# Tuning a nanobody against V-type ATP synthase subunit F

The starting design was a 121-residue nanobody that sat with all three CDRs against its target, V-type ATP synthase subunit F from candidate-phyla bacteria.

Target sequence: MRIGILGDNKSVLAFGALGVETFGVSGQNELLEAIQKIKAMDFVILLITEDIAQNYEQTIRDLFQETLPACLVIPGVNKDSSKAKEGLKKILERALGSENFIN

Starting nanobody: EVQLVESGGGLVQPGGSLTLSCAASGFSLRFYIMAWYRQAPGKKRELVAGINQMGRTKYADSVKGRFTISRDNAKNSVYLQMNSLRAEDTAVYYCAALYVLVSDDDDVGYWGQGTLVTVSS

Numbering is sequential along each chain, with no antibody scheme. Binder Y32, Y99 and Y110 all hydrogen-bonded to target E50. In CDR1, F31 lay against target E57, I60, C71 and V73, while R30 paired with target E66 but sat close to the like-charged R61. CDR2 rested on target A70 and F101, and V100 in CDR3 met target I91 and R94.

Nothing was measured in a lab; the structures and the effect of every mutation came from computational prediction. Each round was compared with the parent sequence, meaning the best design up to that point.

## Round 1: M54->R

M54->R in CDR2 gave a better predicted binder and was kept. The methionine had rested on target A70. Arginine preserved that contact and added a hydrogen bond to the backbone of target L68, probably because its long stem can pack while its tip donates to a carbonyl. Binder R30 also gained a salt bridge with target E57.

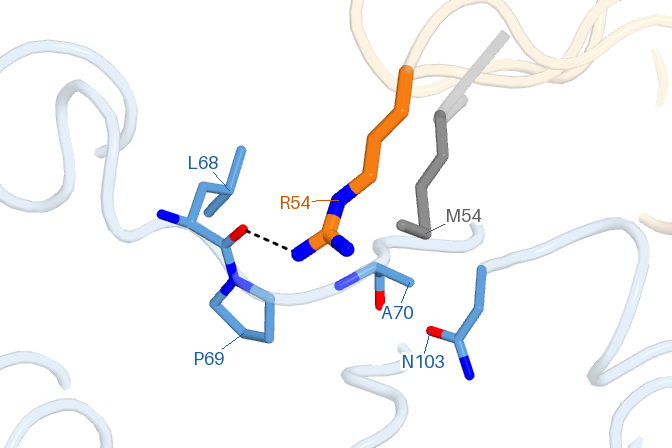
M54->R, with the old side chain in gray, the new one in orange, and target L68, P69, A70 and N103 in blue. These views use one predicted model apiece and draw its polar contacts as dashes; a bond that most other predictions lack is treated as absent in the text.

## Round 2: R56->N/T57->I/Y99->R

With R56->N/T57->I/Y99->R, predicted affinity was far lower, so the parent sequence stayed. Binder R56 had contacted target N100 and F101, and T57 had only grazed the latter. In CDR3, Y99 had hydrogen-bonded to target E50 while covering V73, I74 and P75. The mutant could not be placed reliably. Arginine seems a poor substitute for a ring on that largely nonpolar patch, but the other mutations may have contributed.

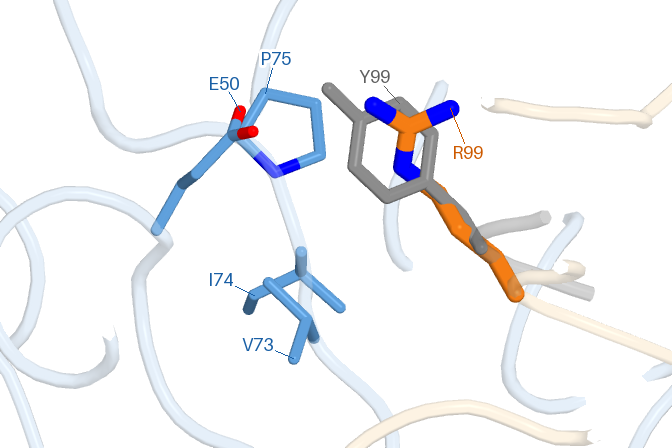
Y99->R with target E50, V73, I74 and P75.

## Round 3: T57->L/Y99->N

T57->L/Y99->N was predicted to be very harmful and was dropped. Again, no trustworthy pose emerged. Asparagine can hydrogen-bond, but it lacks the reach and flat surface with which binder Y99 spanned target E50 and the V73 to P75 stretch. Since binder T57 hardly met the target, the tyrosine was the likelier loss, although it was not mutated alone.

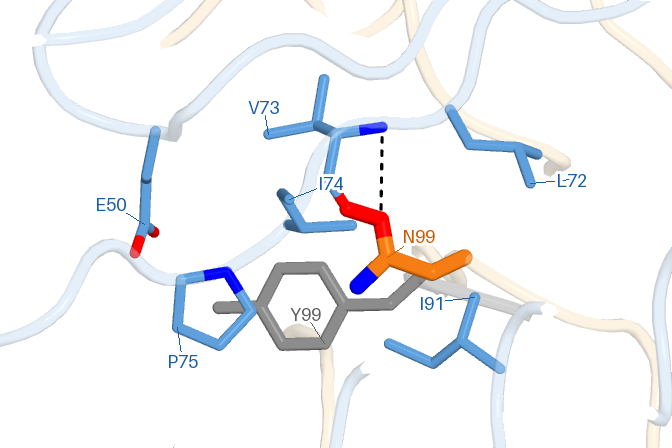
Y99->N with target E50, L72, V73, I74, P75 and I91.

## Round 4: R30->F/Q53->A

The predicted effect of R30->F/Q53->A was positive, and both were carried forward. Binder R30 had paired with target E57 while sitting near the positive R61. Phenylalanine instead lay against target R61 and L68, and binder F31 picked up target I48. In CDR2, Q53->A gave up a hydrogen bond to the backbone of target C71. Trading charge repulsion for packing is a plausible explanation, though the two mutations cannot be separated.

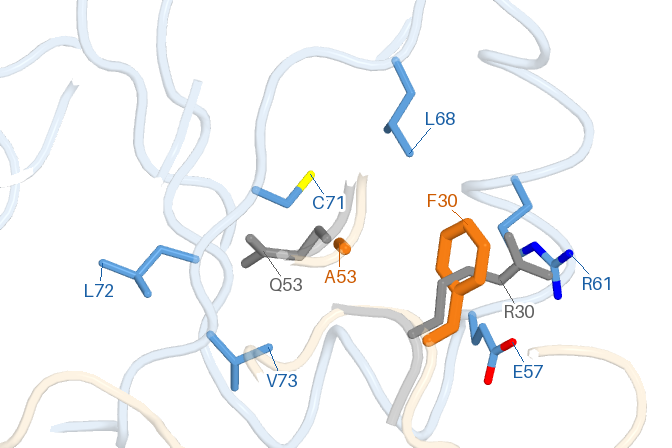
R30->F/Q53->A with target E57, R61, L68, C71, L72 and V73.

## Round 5: Y32->I

Y32->I made a far poorer predicted binder and was rejected. This CDR1 tyrosine had hydrogen-bonded to target E50 and leaned on both E50 and V73. With isoleucine, the binding pose became uncertain. Because this was a single mutation, it pointed directly at position 32, where a shorter aliphatic side chain presumably could replace neither the ring nor its hydroxyl.

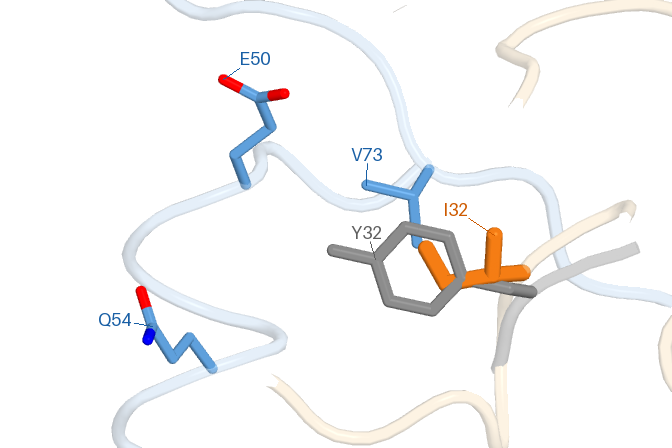
Y32->I with target E50, Q54 and V73.

## Round 6: V100->F

V100->F in CDR3 was predicted to be harmless but no help, so valine stayed. Valine had touched target I91 and R94, and phenylalanine extended this to L72, I74 and A95. Elsewhere, binder F30 gained target E57, and binder R56 stopped packing against target N100. The site apparently had room for a ring, but the wider contact brought no predicted benefit.

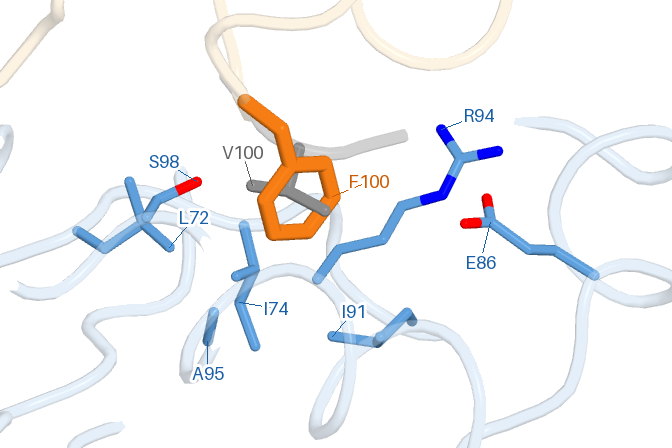
V100->F with target residues including L72, I74, I91, R94 and A95.

## Round 7: S28->A

Predicted affinity was higher with S28->A, which joined the parent sequence. This CDR1 serine had hydrogen-bonded to target E57. Alanine packed against E57 instead and kept the backbone hydrogen bond to target Q54. A hydroxyl must give up water to bond to a partner, so the serine's bond may have been worth less than a simple methyl contact with this helix.

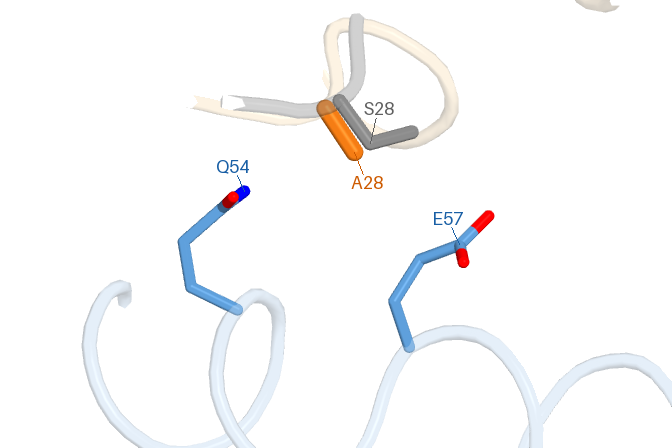
S28->A with target Q54 and E57.

## Round 8: V102->G

V102->G left predicted affinity about the same and was not kept. Valine and glycine alike only brushed target R94, suggesting that this CDR3 side chain contributed little. CDR1 contacts shifted too: binder F27 and Y32 picked up target Q54, binder A28 lost its backbone bond to that residue, and binder F30 gained target E57.

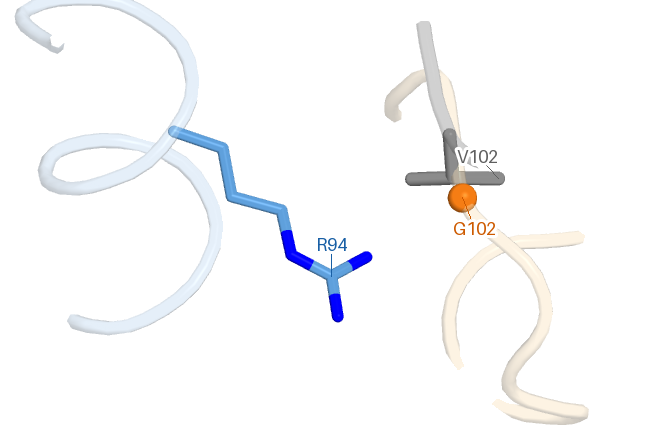
V102->G with target R94.

## Round 9: Y32->S/T57->A/V100->T

Y32->S/T57->A/V100->T had a strongly negative predicted effect, and the parent sequence stood. Binder Y32 had engaged target E50 and V73, binder V100 had rested on target R94, and binder T57 had been marginal. The mutant's pose was too uncertain to read. Round 5 makes Y32 the main suspect, as serine's hydroxyl has far less reach, but the other mutations cannot be cleared.

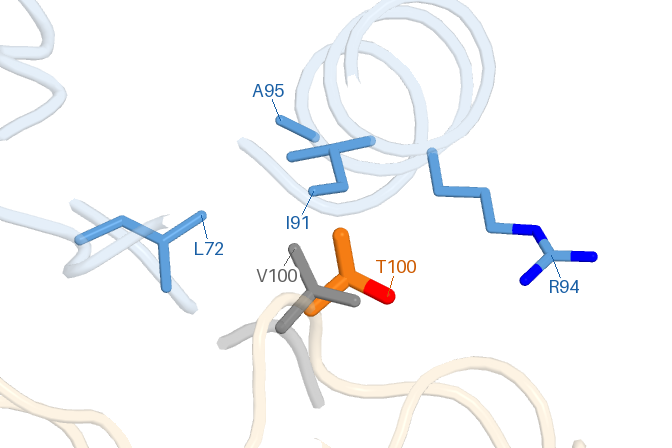
V100->T with target L72, I91, R94 and A95.

## Round 10: F31->I/V100->I

The predicted effect of F31->I/V100->I was neutral, so neither was adopted from this round. Binder F31 had contacted target I48, A53, E57, I60, L68 and C71. Isoleucine kept the first two and added target F64 and V73. Binder I100 reached target I91 as well as R94. Meanwhile, binder F30 traded target L68 for E57 and I60, and binder A53 met target F64. These gains and losses may simply have balanced.

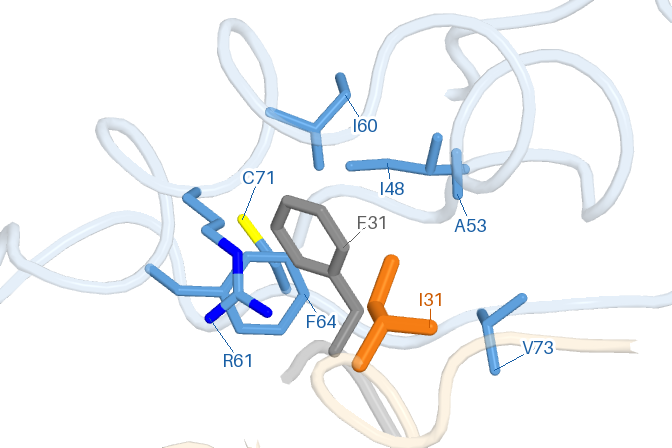
F31->I with target residues including I48, A53, I60, F64, C71 and V73.

## Round 11: L29->F/F31->I/S103->E

L29->F/F31->I/S103->E was predicted to be helpful and became the parent sequence. Binder positions 29 and 103 had no lasting target contact before or after, while I31 exchanged the phenylalanine's broad footprint for target F64 and V73.

The surrounding loop adjusted. The backbone bond to target Q54 passed from binder A28 to G26, binder A28 moved from target E57 to target A53, and binder F30 swapped target L68 for E57. F29 might have reshaped CDR1, and E103 might have suited the target's positive charges from a distance, but the contacts do not show which mutation mattered.

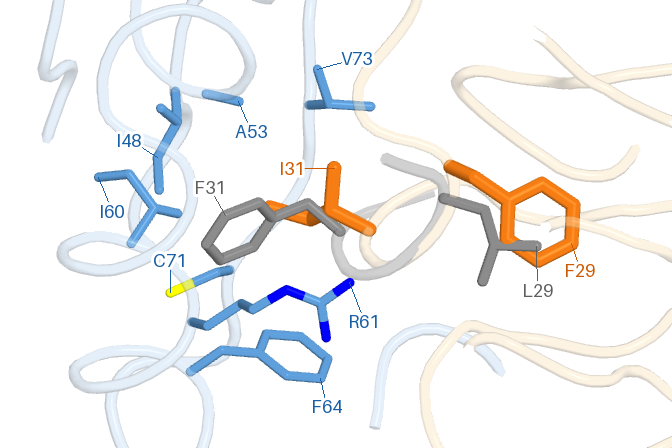
L29->F/F31->I with target residues including I48, A53, I60, F64 and V73.

## Round 12: I33->P/V100->I

I33->P/V100->I produced a better predicted binder, and both were retained. Binder I33 had touched target F101, whereas proline made no steady contact. Binder V100 had met target I91, R94 and A95, whereas isoleucine met only I91.

Binder N52 and R56 also let go of target F101, which binder V102 picked up, and binder D105 formed salt bridges with target K90 and R94. Those charge pairs could explain the gain, perhaps following a shift in the loops, but neither mutation can take sole credit.

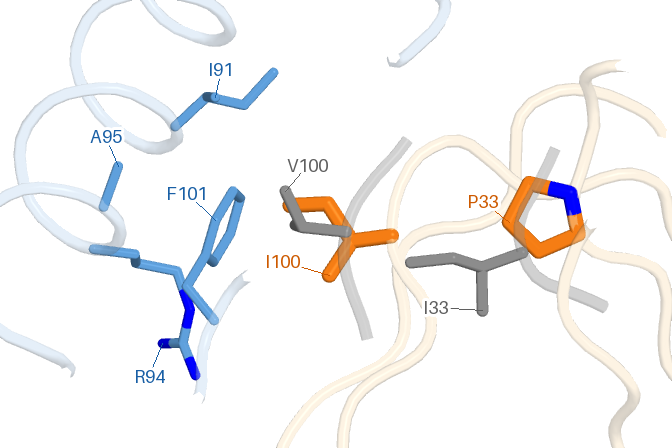
I33->P/V100->I with target I91, R94, A95 and F101.

## Round 13: F30->L/Y32->F/Y99->F

Predicted affinity was much lower for F30->L/Y32->F/Y99->F, which was discarded. Binder F30 had covered target E57, I60, R61 and F64, and both tyrosines had donated hydrogen bonds to target E50. No dependable pose remained. Phenylalanine keeps the ring but lacks the hydroxyl, so the E50 carboxylate may have been left short of partners. The smaller side chain at binder position 30 could also have cost packing.

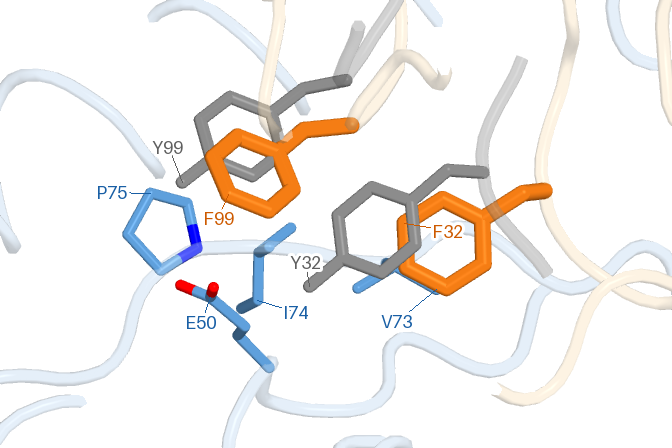
Y32->F/Y99->F with target E50, V73, I74 and P75.

## Round 14: G26->V/I31->L

G26->V/I31->L was expected to hurt badly and was not carried forward. Binder G26 had made a backbone hydrogen bond to target Q54, which valine only skimmed, although binder F27 and Y32 gained contacts there. Binder L31 kept target V73 but lost F64, and binder A53 and R54 lost their hold on target F64 as well. Either mutation could have unsettled the fit.

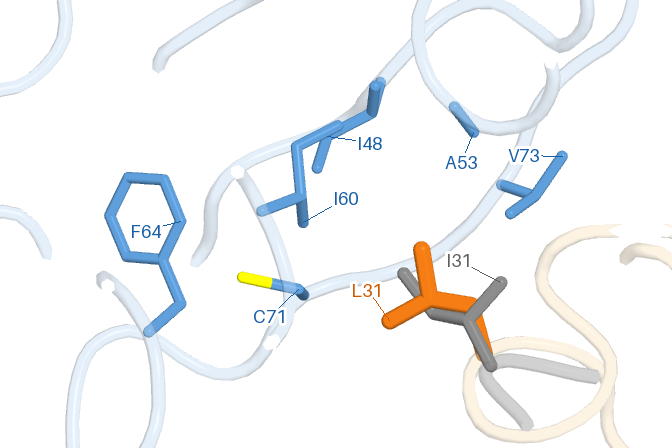
I31->L with target I48, A53, I60, F64, C71 and V73.

## Round 15: I31->L

I31->L alone gave a far poorer predicted binder, so isoleucine stayed. Leucine still touched target F64 and V73 and even added I60, so its own contacts do not explain the drop. Elsewhere, binder F27 gained target Q54, but binder G26 lost its bond to that residue, binder A53 left target F64, and binder R54 lost its bond to the F64 backbone.

Leucine's shape may have displaced these neighbors. A simple need for beta-branching is unlikely, since phenylalanine had served here in earlier parent sequences.

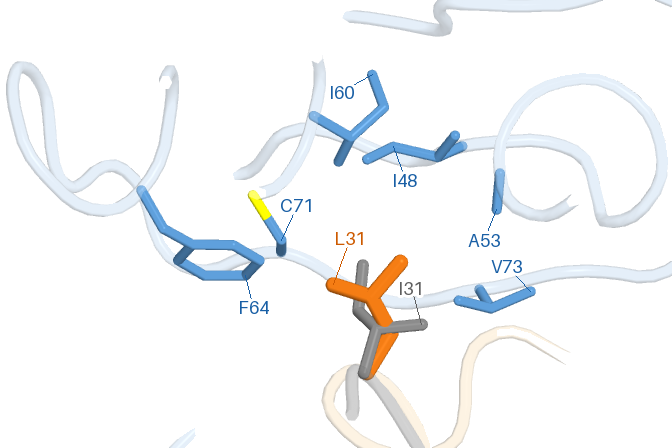
I31->L with target I48, A53, I60, F64, C71 and V73.

## Round 16: Y32->V

The predicted effect of Y32->V was strongly negative, leaving the parent sequence unchanged. As with isoleucine, removing the tyrosine that engaged target E50 and V73 left no convincing pose. Hydrophobicity alone appeared insufficient beside this carboxylate.

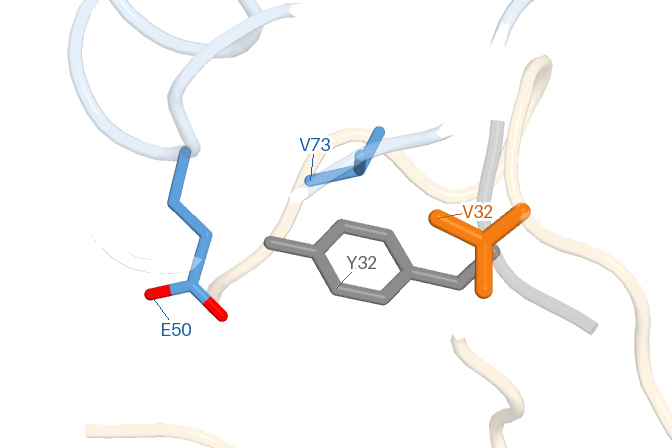
Y32->V with target E50 and V73.

## Round 17: A28->F

A28->F was predicted to be very harmful and was rejected. Alanine had touched only target A53, while phenylalanine also spread over target E57, I60 and R61. Binder F30 lost target E57 and I60, and binder D104 lost a salt bridge with target R94. The new ring probably competed for surface that F30 already covered, and may have shifted the whole nanobody.

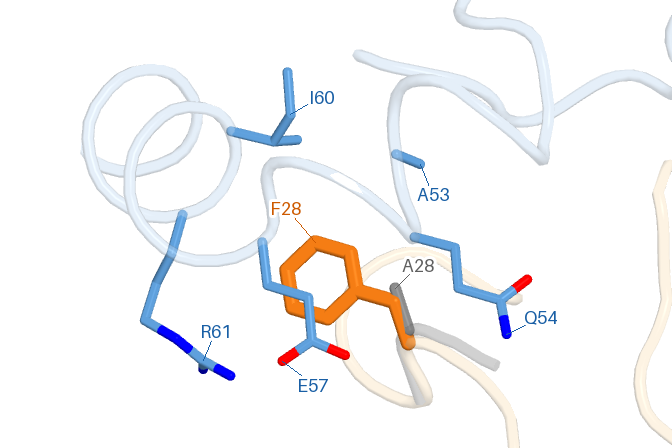
A28->F with target A53, Q54, E57, I60 and R61.

## The final design and what this target wants

The best design came from round 12 and was a far better predicted binder than the start. It carried S28->A/L29->F/R30->F/F31->I/I33->P/Q53->A/M54->R/V100->I/S103->E, and its modelled interface was confident.

Final nanobody: EVQLVESGGGLVQPGGSLTLSCAASGFAFFIYPMAWYRQAPGKKRELVAGINARGRTKYADSVKGRFTISRDNAKNSVYLQMNSLRAEDTAVYYCAALYILVEDDDDVGYWGQGTLVTVSS

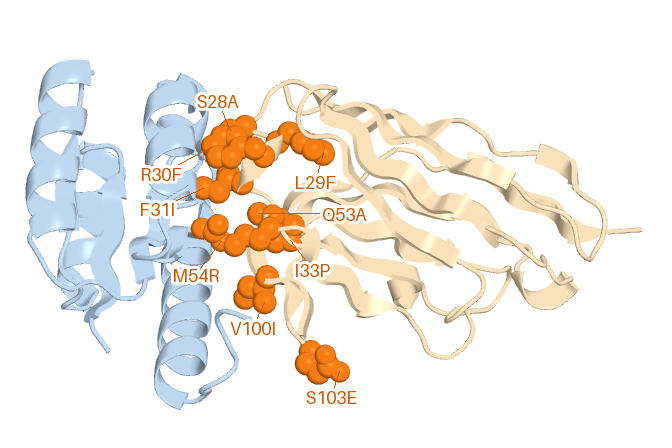
The final complex, with the target in pale blue, the binder in pale orange, and side chains that differ from the start as orange spheres.

Above all, the predictions favored tyrosines around target E50. Binder Y32, Y99 and Y110 hydrogen-bonded to it, and the first two also covered target V73. Every design that replaced Y32 or Y99 fared far worse, although only Y32 was mutated alone and Y110 was never tested.

On the target surface running from A53 to F64 and across to V73, they favored closely fitted nonpolar side chains: a small alanine at binder position 28, phenylalanine at 30 and isoleucine at 31, the last two having arrived alongside other mutations. Hydrogen bonds flanked this patch, from the backbone of binder G26 to target Q54 and from binder R54 to the backbone of target F64 and E66.

In CDR3, the favored design put hydrophobic I100 on target I91 and acidic D104 and D105 against target R94, with D105 also reaching K90. The aspartates were never mutated, while binder positions 100 and 102 tolerated changes in size.

The predictions argued against removing the tyrosines, putting a bulky ring at binder position 28, or treating leucine as interchangeable with isoleucine at 31. Extra contacts at one residue were a poor guide to predicted affinity, especially when its neighbors lost theirs.